# Fitting a minibinder to a DUF2795 protein

The surface this binder covers has two parts: a helical patch with small side chains and an acidic edge, and a loop that mixes aspartates with proline, phenylalanine and methionine. Both belong to a DUF2795 domain-containing protein from Microbacterium.

Target sequence, possibly a single domain: MTTTPLEFAQQYSEGEISRQQLLETLAVYPYAPRERISPPFDDPVMTTPGSFEEIGSALACDFIDDELYDEIADAVREHNGGRLP

Starting 93-residue minibinder: SRLERRMEELVRRALEALRREPRDPKEVLREASRRIAREERRRGEPGALSIVDFVYNFLLNIYEHYPEPPSEEELLEKARRVFRKYKRENLGQ

In silico complex, binder last:
Amino acid sequence: MTTTPLEFAQQYSEGEISRQQLLETLAVYPYAPRERISPPFDDPVMTTPGSFEEIGSALACDFIDDELYDEIADAVREHNGGRLP
Amino acid sequence: SRLERRMEELVRRALEALRREPRDPKEVLREASRRIAREERRRGEPGALSIVDFVYNFLLNIYEHYPEPPSEEELLEKARRVFRKYKRENLGQ
């Protein structure tokens, strides 16, 4: 039910929220932990919903550029004890 | 289905980019995905960017975990299977 990191990035790319609003929201977002489960070799692991992996998806979908990705990652590290979740 | 055919087309395009550019495959994949995303955004087709998201993460996962990339046909078979699950969970299908 909650808006995901990828959805926020899309909203930004569509002009619905500002760059600063995106940064502030994603810096403190309660990212889901990355799943460690590897499926059988036939079924590769997909992105964990609500995880920081979704910011990588935002970059790949051209919702954000490399500079904004780096700013988001830096802000998340600041909020998360120096580590990405 | 129409979404599945689009997914297959994008997998093939990303693989073509990977073949053409003999450098870091993660970087090539990211750049190819961004180009495709820009094209799909211009066309305005519903759901197209979700397919770009799927294709990017599917291929990224393959290149991270496979010591030798599977054949294109094997990749497409795997992609179809995984994509049907993705549609259910992410596109409300």

Binder helix 2 lies against target L59 through D62, helix 3 reaches from that patch to the loop around target P44, and helix 4 meets target D43 and M46. Every structure and binding effect here is computed, not measured. Each candidate is built on the parent, the best design so far, and compared with it.

## 1. L49->M + F58->I + H65->N

What happens to predicted binding with these replacements?

Result: It gets weaker. The binder adopts a different pose, in which position 49 loses target F63, position 58 trades target P44 for A60, and N65 lies against target C61 and F63. No single replacement can be blamed, and the starting design remains the parent.

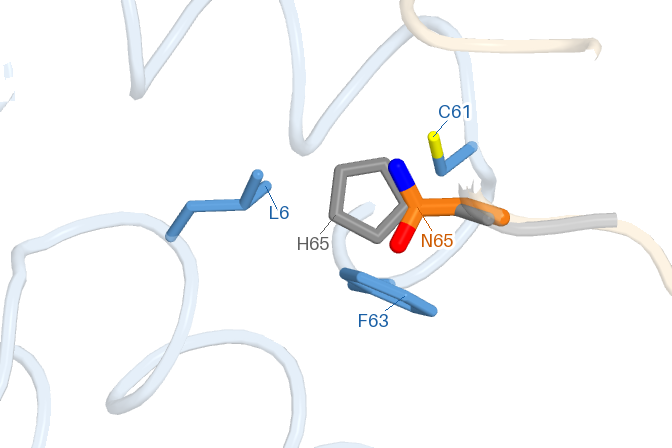
H65->N near target L6, C61 and F63, with the old binder laid onto the new pose, the old side chain gray, the new one orange and target residues blue. Each close-up shows one of several predicted models, with close polar atoms joined by dashes; the description keeps to bonds found in a majority of the models.

## 2. R34->I + K78->N + R81->K

Does this candidate retain, exceed or fall short of the parent's predicted binding?

Result: It falls short. Binder R34 forms a salt bridge with target D62 and hydrogen bonds to the nearby backbone. An isoleucine side chain can do neither, and it meets target Y69 in a shifted pose. Binder position 81 also loses its salt bridge to target D43, while position 78 stays peripheral.

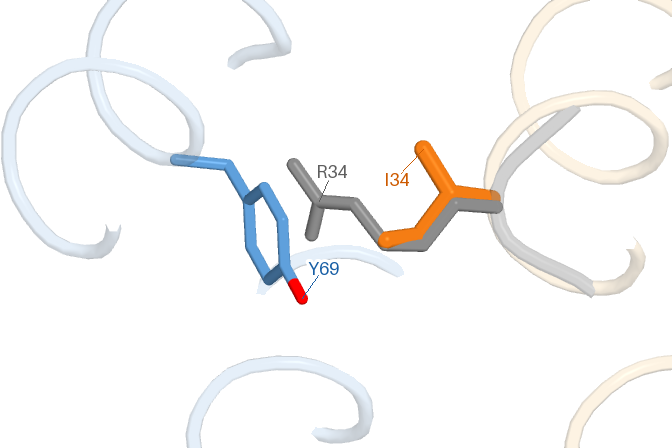
R34->I beside target Y69, with the old binder laid onto the new pose.

## 3. E40->L + D53->R + Y66->N

What is the expected binding outcome relative to the parent?

Result: Likely impaired. Binder position 53 exchanges its hydrogen bond to target S57 for one to T47, position 66 loses its bond to the target F41 backbone, and L40 makes no lasting contact. Binder F58 also leaves target P44, so the long arginine may unsettle its neighbours.

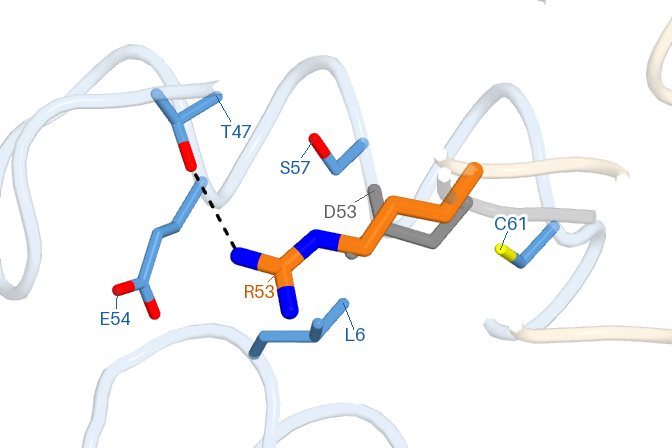
D53->R among target L6, T47, E54, S57 and C61.

## 4. L49->W + N57->V + V82->L

Suppose these are swapped in: is that an upgrade?

Result: No, a large predicted downgrade. The binder cannot be placed reliably, so its new contacts are unknown. Valine cannot reproduce binder N57's hydrogen bond to target S57, and the larger W49 and L82 might crowd spots that are already filled.

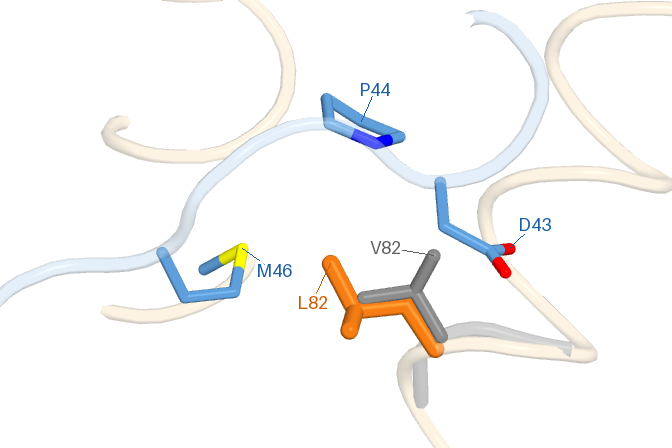
V82->L near target D43, P44 and M46, with the variant laid onto the parent's pose.

## 5. L29->A + L49->F

How is this pair expected to affect binding?

Result: Negatively, most likely. The pose changes, taking binder position 49 from target F63 to target F41. Binder position 29 has no consistent target contact before or after, so any effect there is presumably indirect.

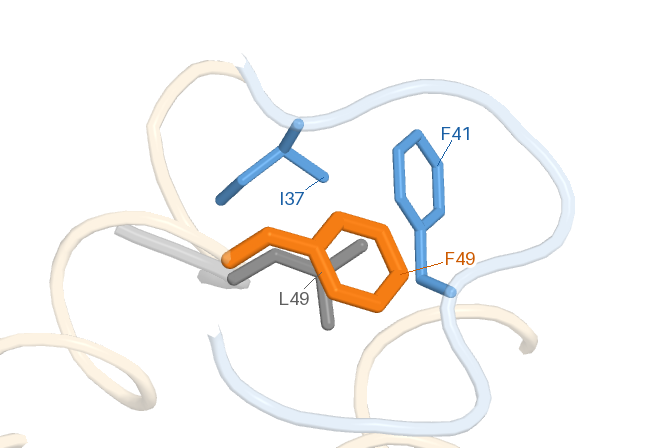
L49->F near target I37 and F41, with the old binder laid onto the new pose.

## 6. I62->W + R81->D

Is any binding penalty predicted here?

Result: Yes, a penalty. Reversing the charge at binder position 81 removes the salt bridge to target D43 and may repel the acidic loop. In the altered pose, bulky W62 rests on target F41, whereas isoleucine sits on target P44.

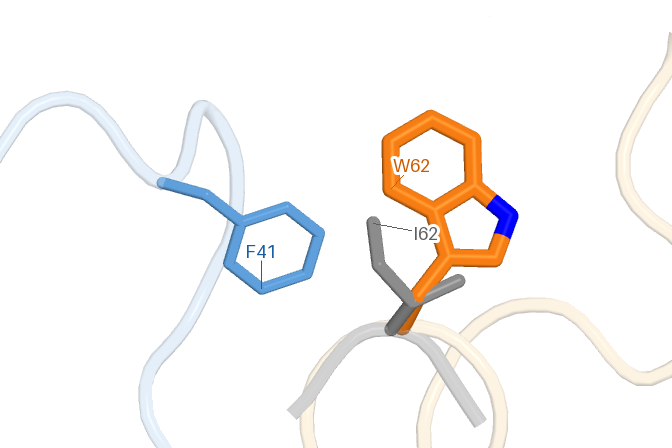
I62->W beside target F41, with the old binder laid onto the new pose.

## 7. L49->M + D53->N + H65->N

What happens to predicted binding if we go with this trio?

Result: It improves greatly. Flexible M49 keeps target F63 and adds C61, while N65 reaches target I37 from a previously idle position. Binder N53 gives up the hydrogen bond to target S57, but shedding a negative charge may suit this acidic target. Elsewhere, binder S33 gains a hydrogen bond to the target A60 backbone, and binder Y56 and Y86 pick up target S57 and M46, respectively.

Two of these replacements also appear in candidate 1, so the combination seems to matter. All three carry forward into the new parent.

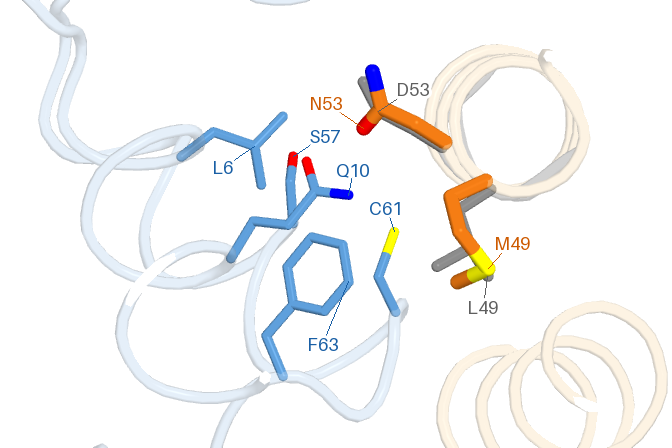
D53->N and L49->M with target L6, Q10, S57, C61 and F63.

## 8. R41->F + F54->Y + Y66->M

Is this candidate expected to match, beat or trail the parent's binding?

Result: It trails by a wide margin. Phenylalanine cannot supply binder R41's salt bridge to target D62 or its hydrogen bonds to the backbone there. The binder repositions, with Y54 off target M46 and position 66 moving from target P40 and D42 to C61.

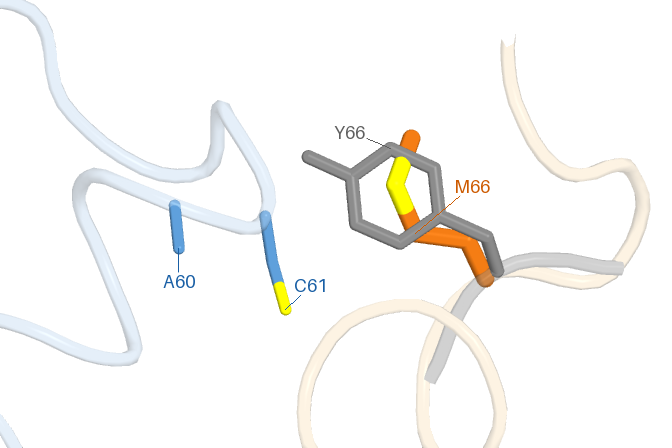
Y66->M near target A60 and C61, with the old binder laid onto the new pose.

## 9. F58->I + N90->H

What binding outcome should we expect from this pair?

Result: Likely much impaired. Binder H90 gains a hydrogen bond to target R34, but in a different pose that takes binder position 58 from target P44 to A60. The new bond apparently does not make up for the rearrangement.

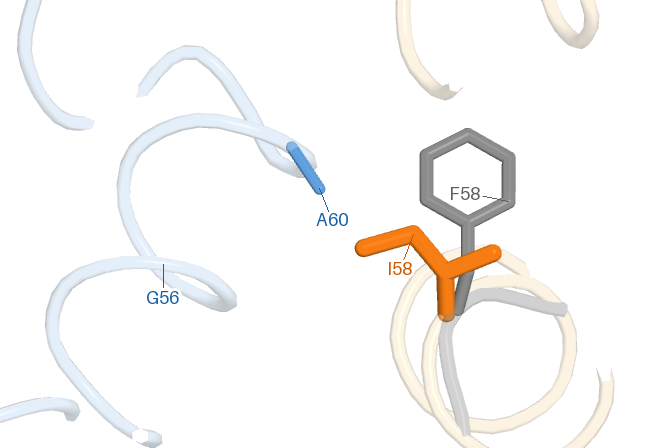
F58->I near target G56 and A60, with the old binder laid onto the new pose.

## 10. S33->I + F58->L

Would swapping these in be an upgrade?

Result: No, a steep downgrade in modelled binding. Little S33 fits against target A60 and hydrogen bonds to its backbone. Isoleucine lacks the hydroxyl and may be too big. In the resulting pose it lands on target P44, while binder L58 only grazes target A60.

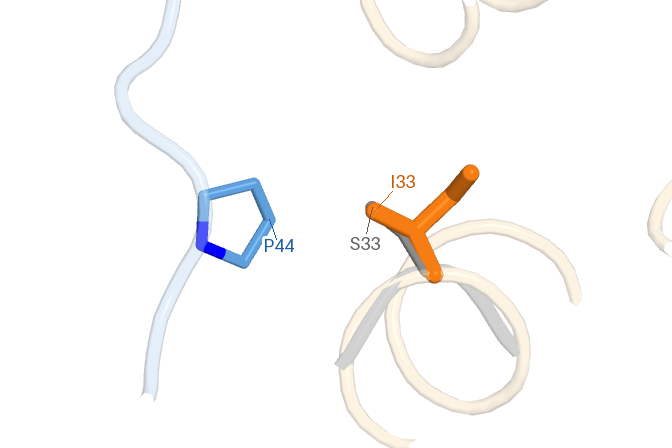
S33->I beside target P44, with the old binder laid onto the new pose.

## 11. G47->N + F58->I

How would you describe the predicted impact on binding?

Result: Negative, most likely. The pose changes, and binder position 58 again leaves target P44 for A60. Binder loop position 47 holds no contact in either form, though losing glycine could restrict the backbone.

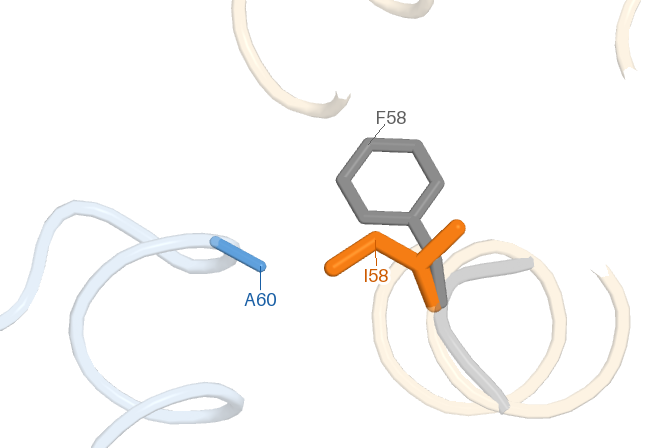
F58->I beside target A60, with the old binder laid onto the new pose.

## 12. M49->L + F54->Y + F58->L

Do these conservative replacements carry a binding penalty?

Result: Yes, a heavy one is predicted. All three lose their hydrophobic partners as the binder settles differently. Position 49 moves from target C61 and F63 to F41, position 54 loses target M46, and position 58 loses target P44.

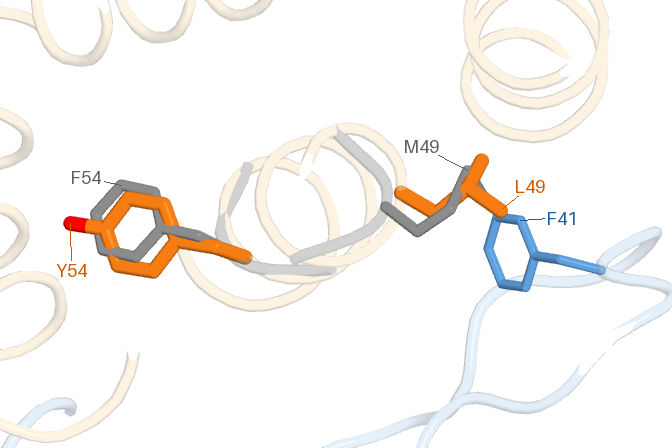
M49->L and F54->Y with target F41, the old binder laid onto the new pose.

## 13. I62->M + N65->D

What happens to computed binding with these two?

Result: It is roughly unchanged. Methionine takes over isoleucine's packing against target P44, while binder D65 only brushes target I37 and P40. The firmer contact made by N65 thus seems dispensable here. Neither replacement is kept.

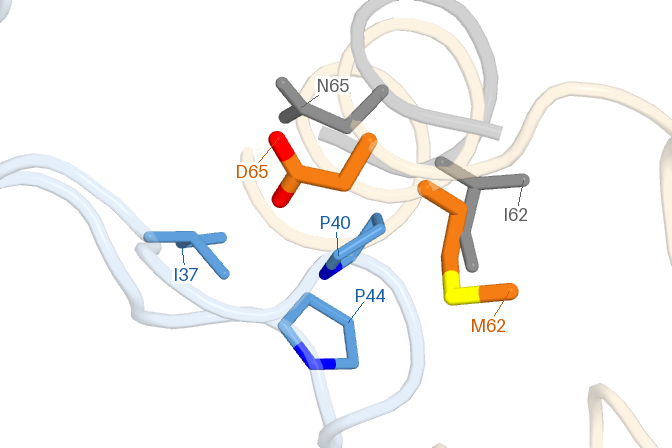
N65->D and I62->M with target I37, P40 and P44.

## 14. A37->W + N53->F

Does predicted binding hold, rise or fall?

Result: It falls far short of the parent's. Binder A37 sits against target C61, and N53 lies close by, probably with little room for rings. Both aromatics end up on target I37 and P44 in another pose, so fresh hydrophobic contacts are no guarantee of a better design.

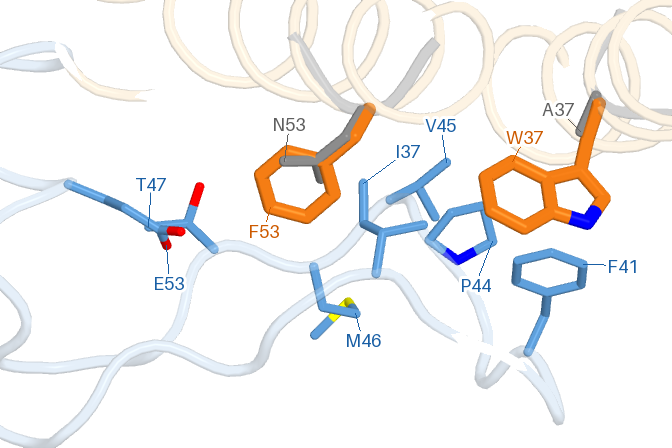
N53->F and A37->W near target I37, P44, V45 and M46, with the old binder laid onto the new pose.

## 15. F54->Y + K78->R

How is binding expected to compare with the parent's?

Result: Likely comparable. Binder Y54 stays on target M46, although binder N57 and Y86 lose touch with it. Position 78 trades a salt bridge with target D43 for hydrogen bonds to the backbone of target F41 and D42. Gains and losses may cancel, and the parent stays.

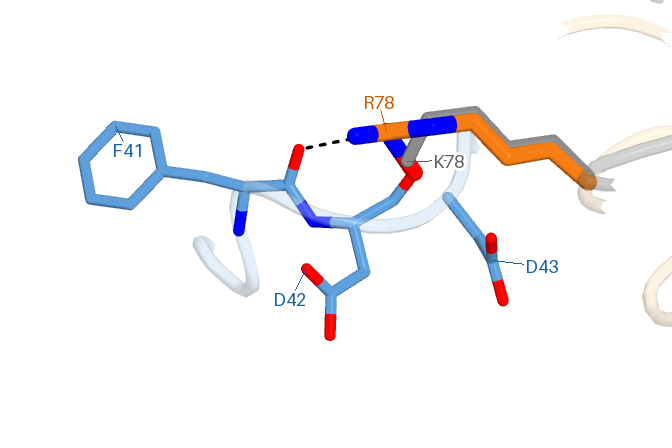
K78->R with target F41, D42 and D43.

## 16. F58->I + P69->I

Suppose we make these replacements: is that an upgrade?

Result: Yes, a predicted upgrade, and both are kept. Binder I58 stays on target P44 and adds M46. Binder R30 gains a salt bridge to target D66, N57 a hydrogen bond to the target T47 backbone, and N61 packing against target V45.

Binder I69 has no stable target partner, so the contacts do not explain why I58 holds its place here but not in candidates 1, 9 and 11. Removing proline may let the binder's loop adjust.

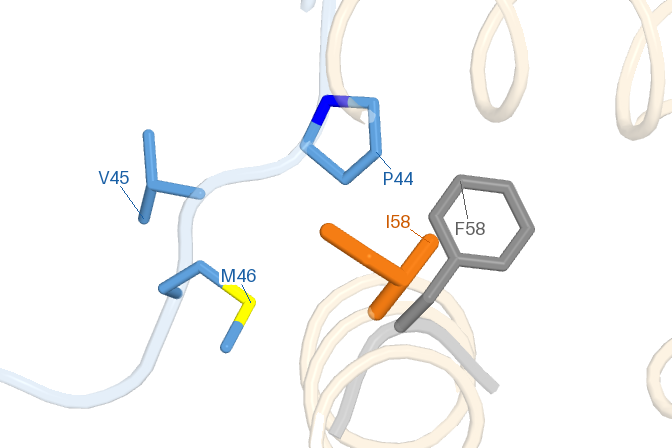
F58->I with target P44, V45 and M46.

## What this target wants

The best design is candidate 16, carrying L49->M + D53->N + F58->I + H65->N + P69->I. Its predicted binding is far better than the starting design's, and its interface is modelled with confidence.

Final sequence: SRLERRMEELVRRALEALRREPRDPKEVLREASRRIAREERRRGEPGAMSIVNFVYNILLNIYENYPEIPSEEELLEKARRVFRKYKRENLGQ

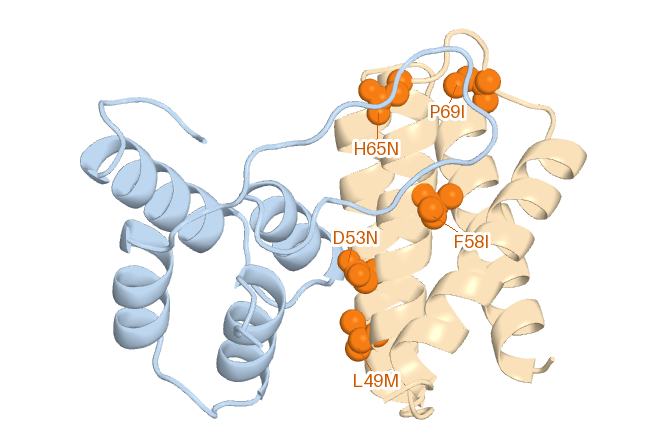
The final complex, with the target pale blue, the binder pale orange and side chains that differ from the start as orange spheres.

At the helical patch, the predictions favor positive charge around a close fit. Binder R34, R38 and R41 surround target D62, and R30 pairs with target D66. Small binder residues S33 and A37 sit on target A60 and C61, with flexible M49 covering target C61 and F63 and a modest, neutral N53 nearby.

At the target loop, they favor hydrophobic packing on P44 and M46 from binder positions 54, 58, 62 and 86, hydrogen bonds from binder N57 and N61, and binder R81 opposite target D43. Tyrosine at 54 and methionine at 62 can be tolerated, while isoleucine at 58 depends on its accompanying replacements.

Because replacements always come in groups, the warnings are inferences. The predictions disfavor removing the binder's salt-bridging arginines, placing an acid at 81, and adding bulk at 33, 37, 49 or 53. Every candidate that moves the binder out of its parent's pose is predicted to bind more weakly.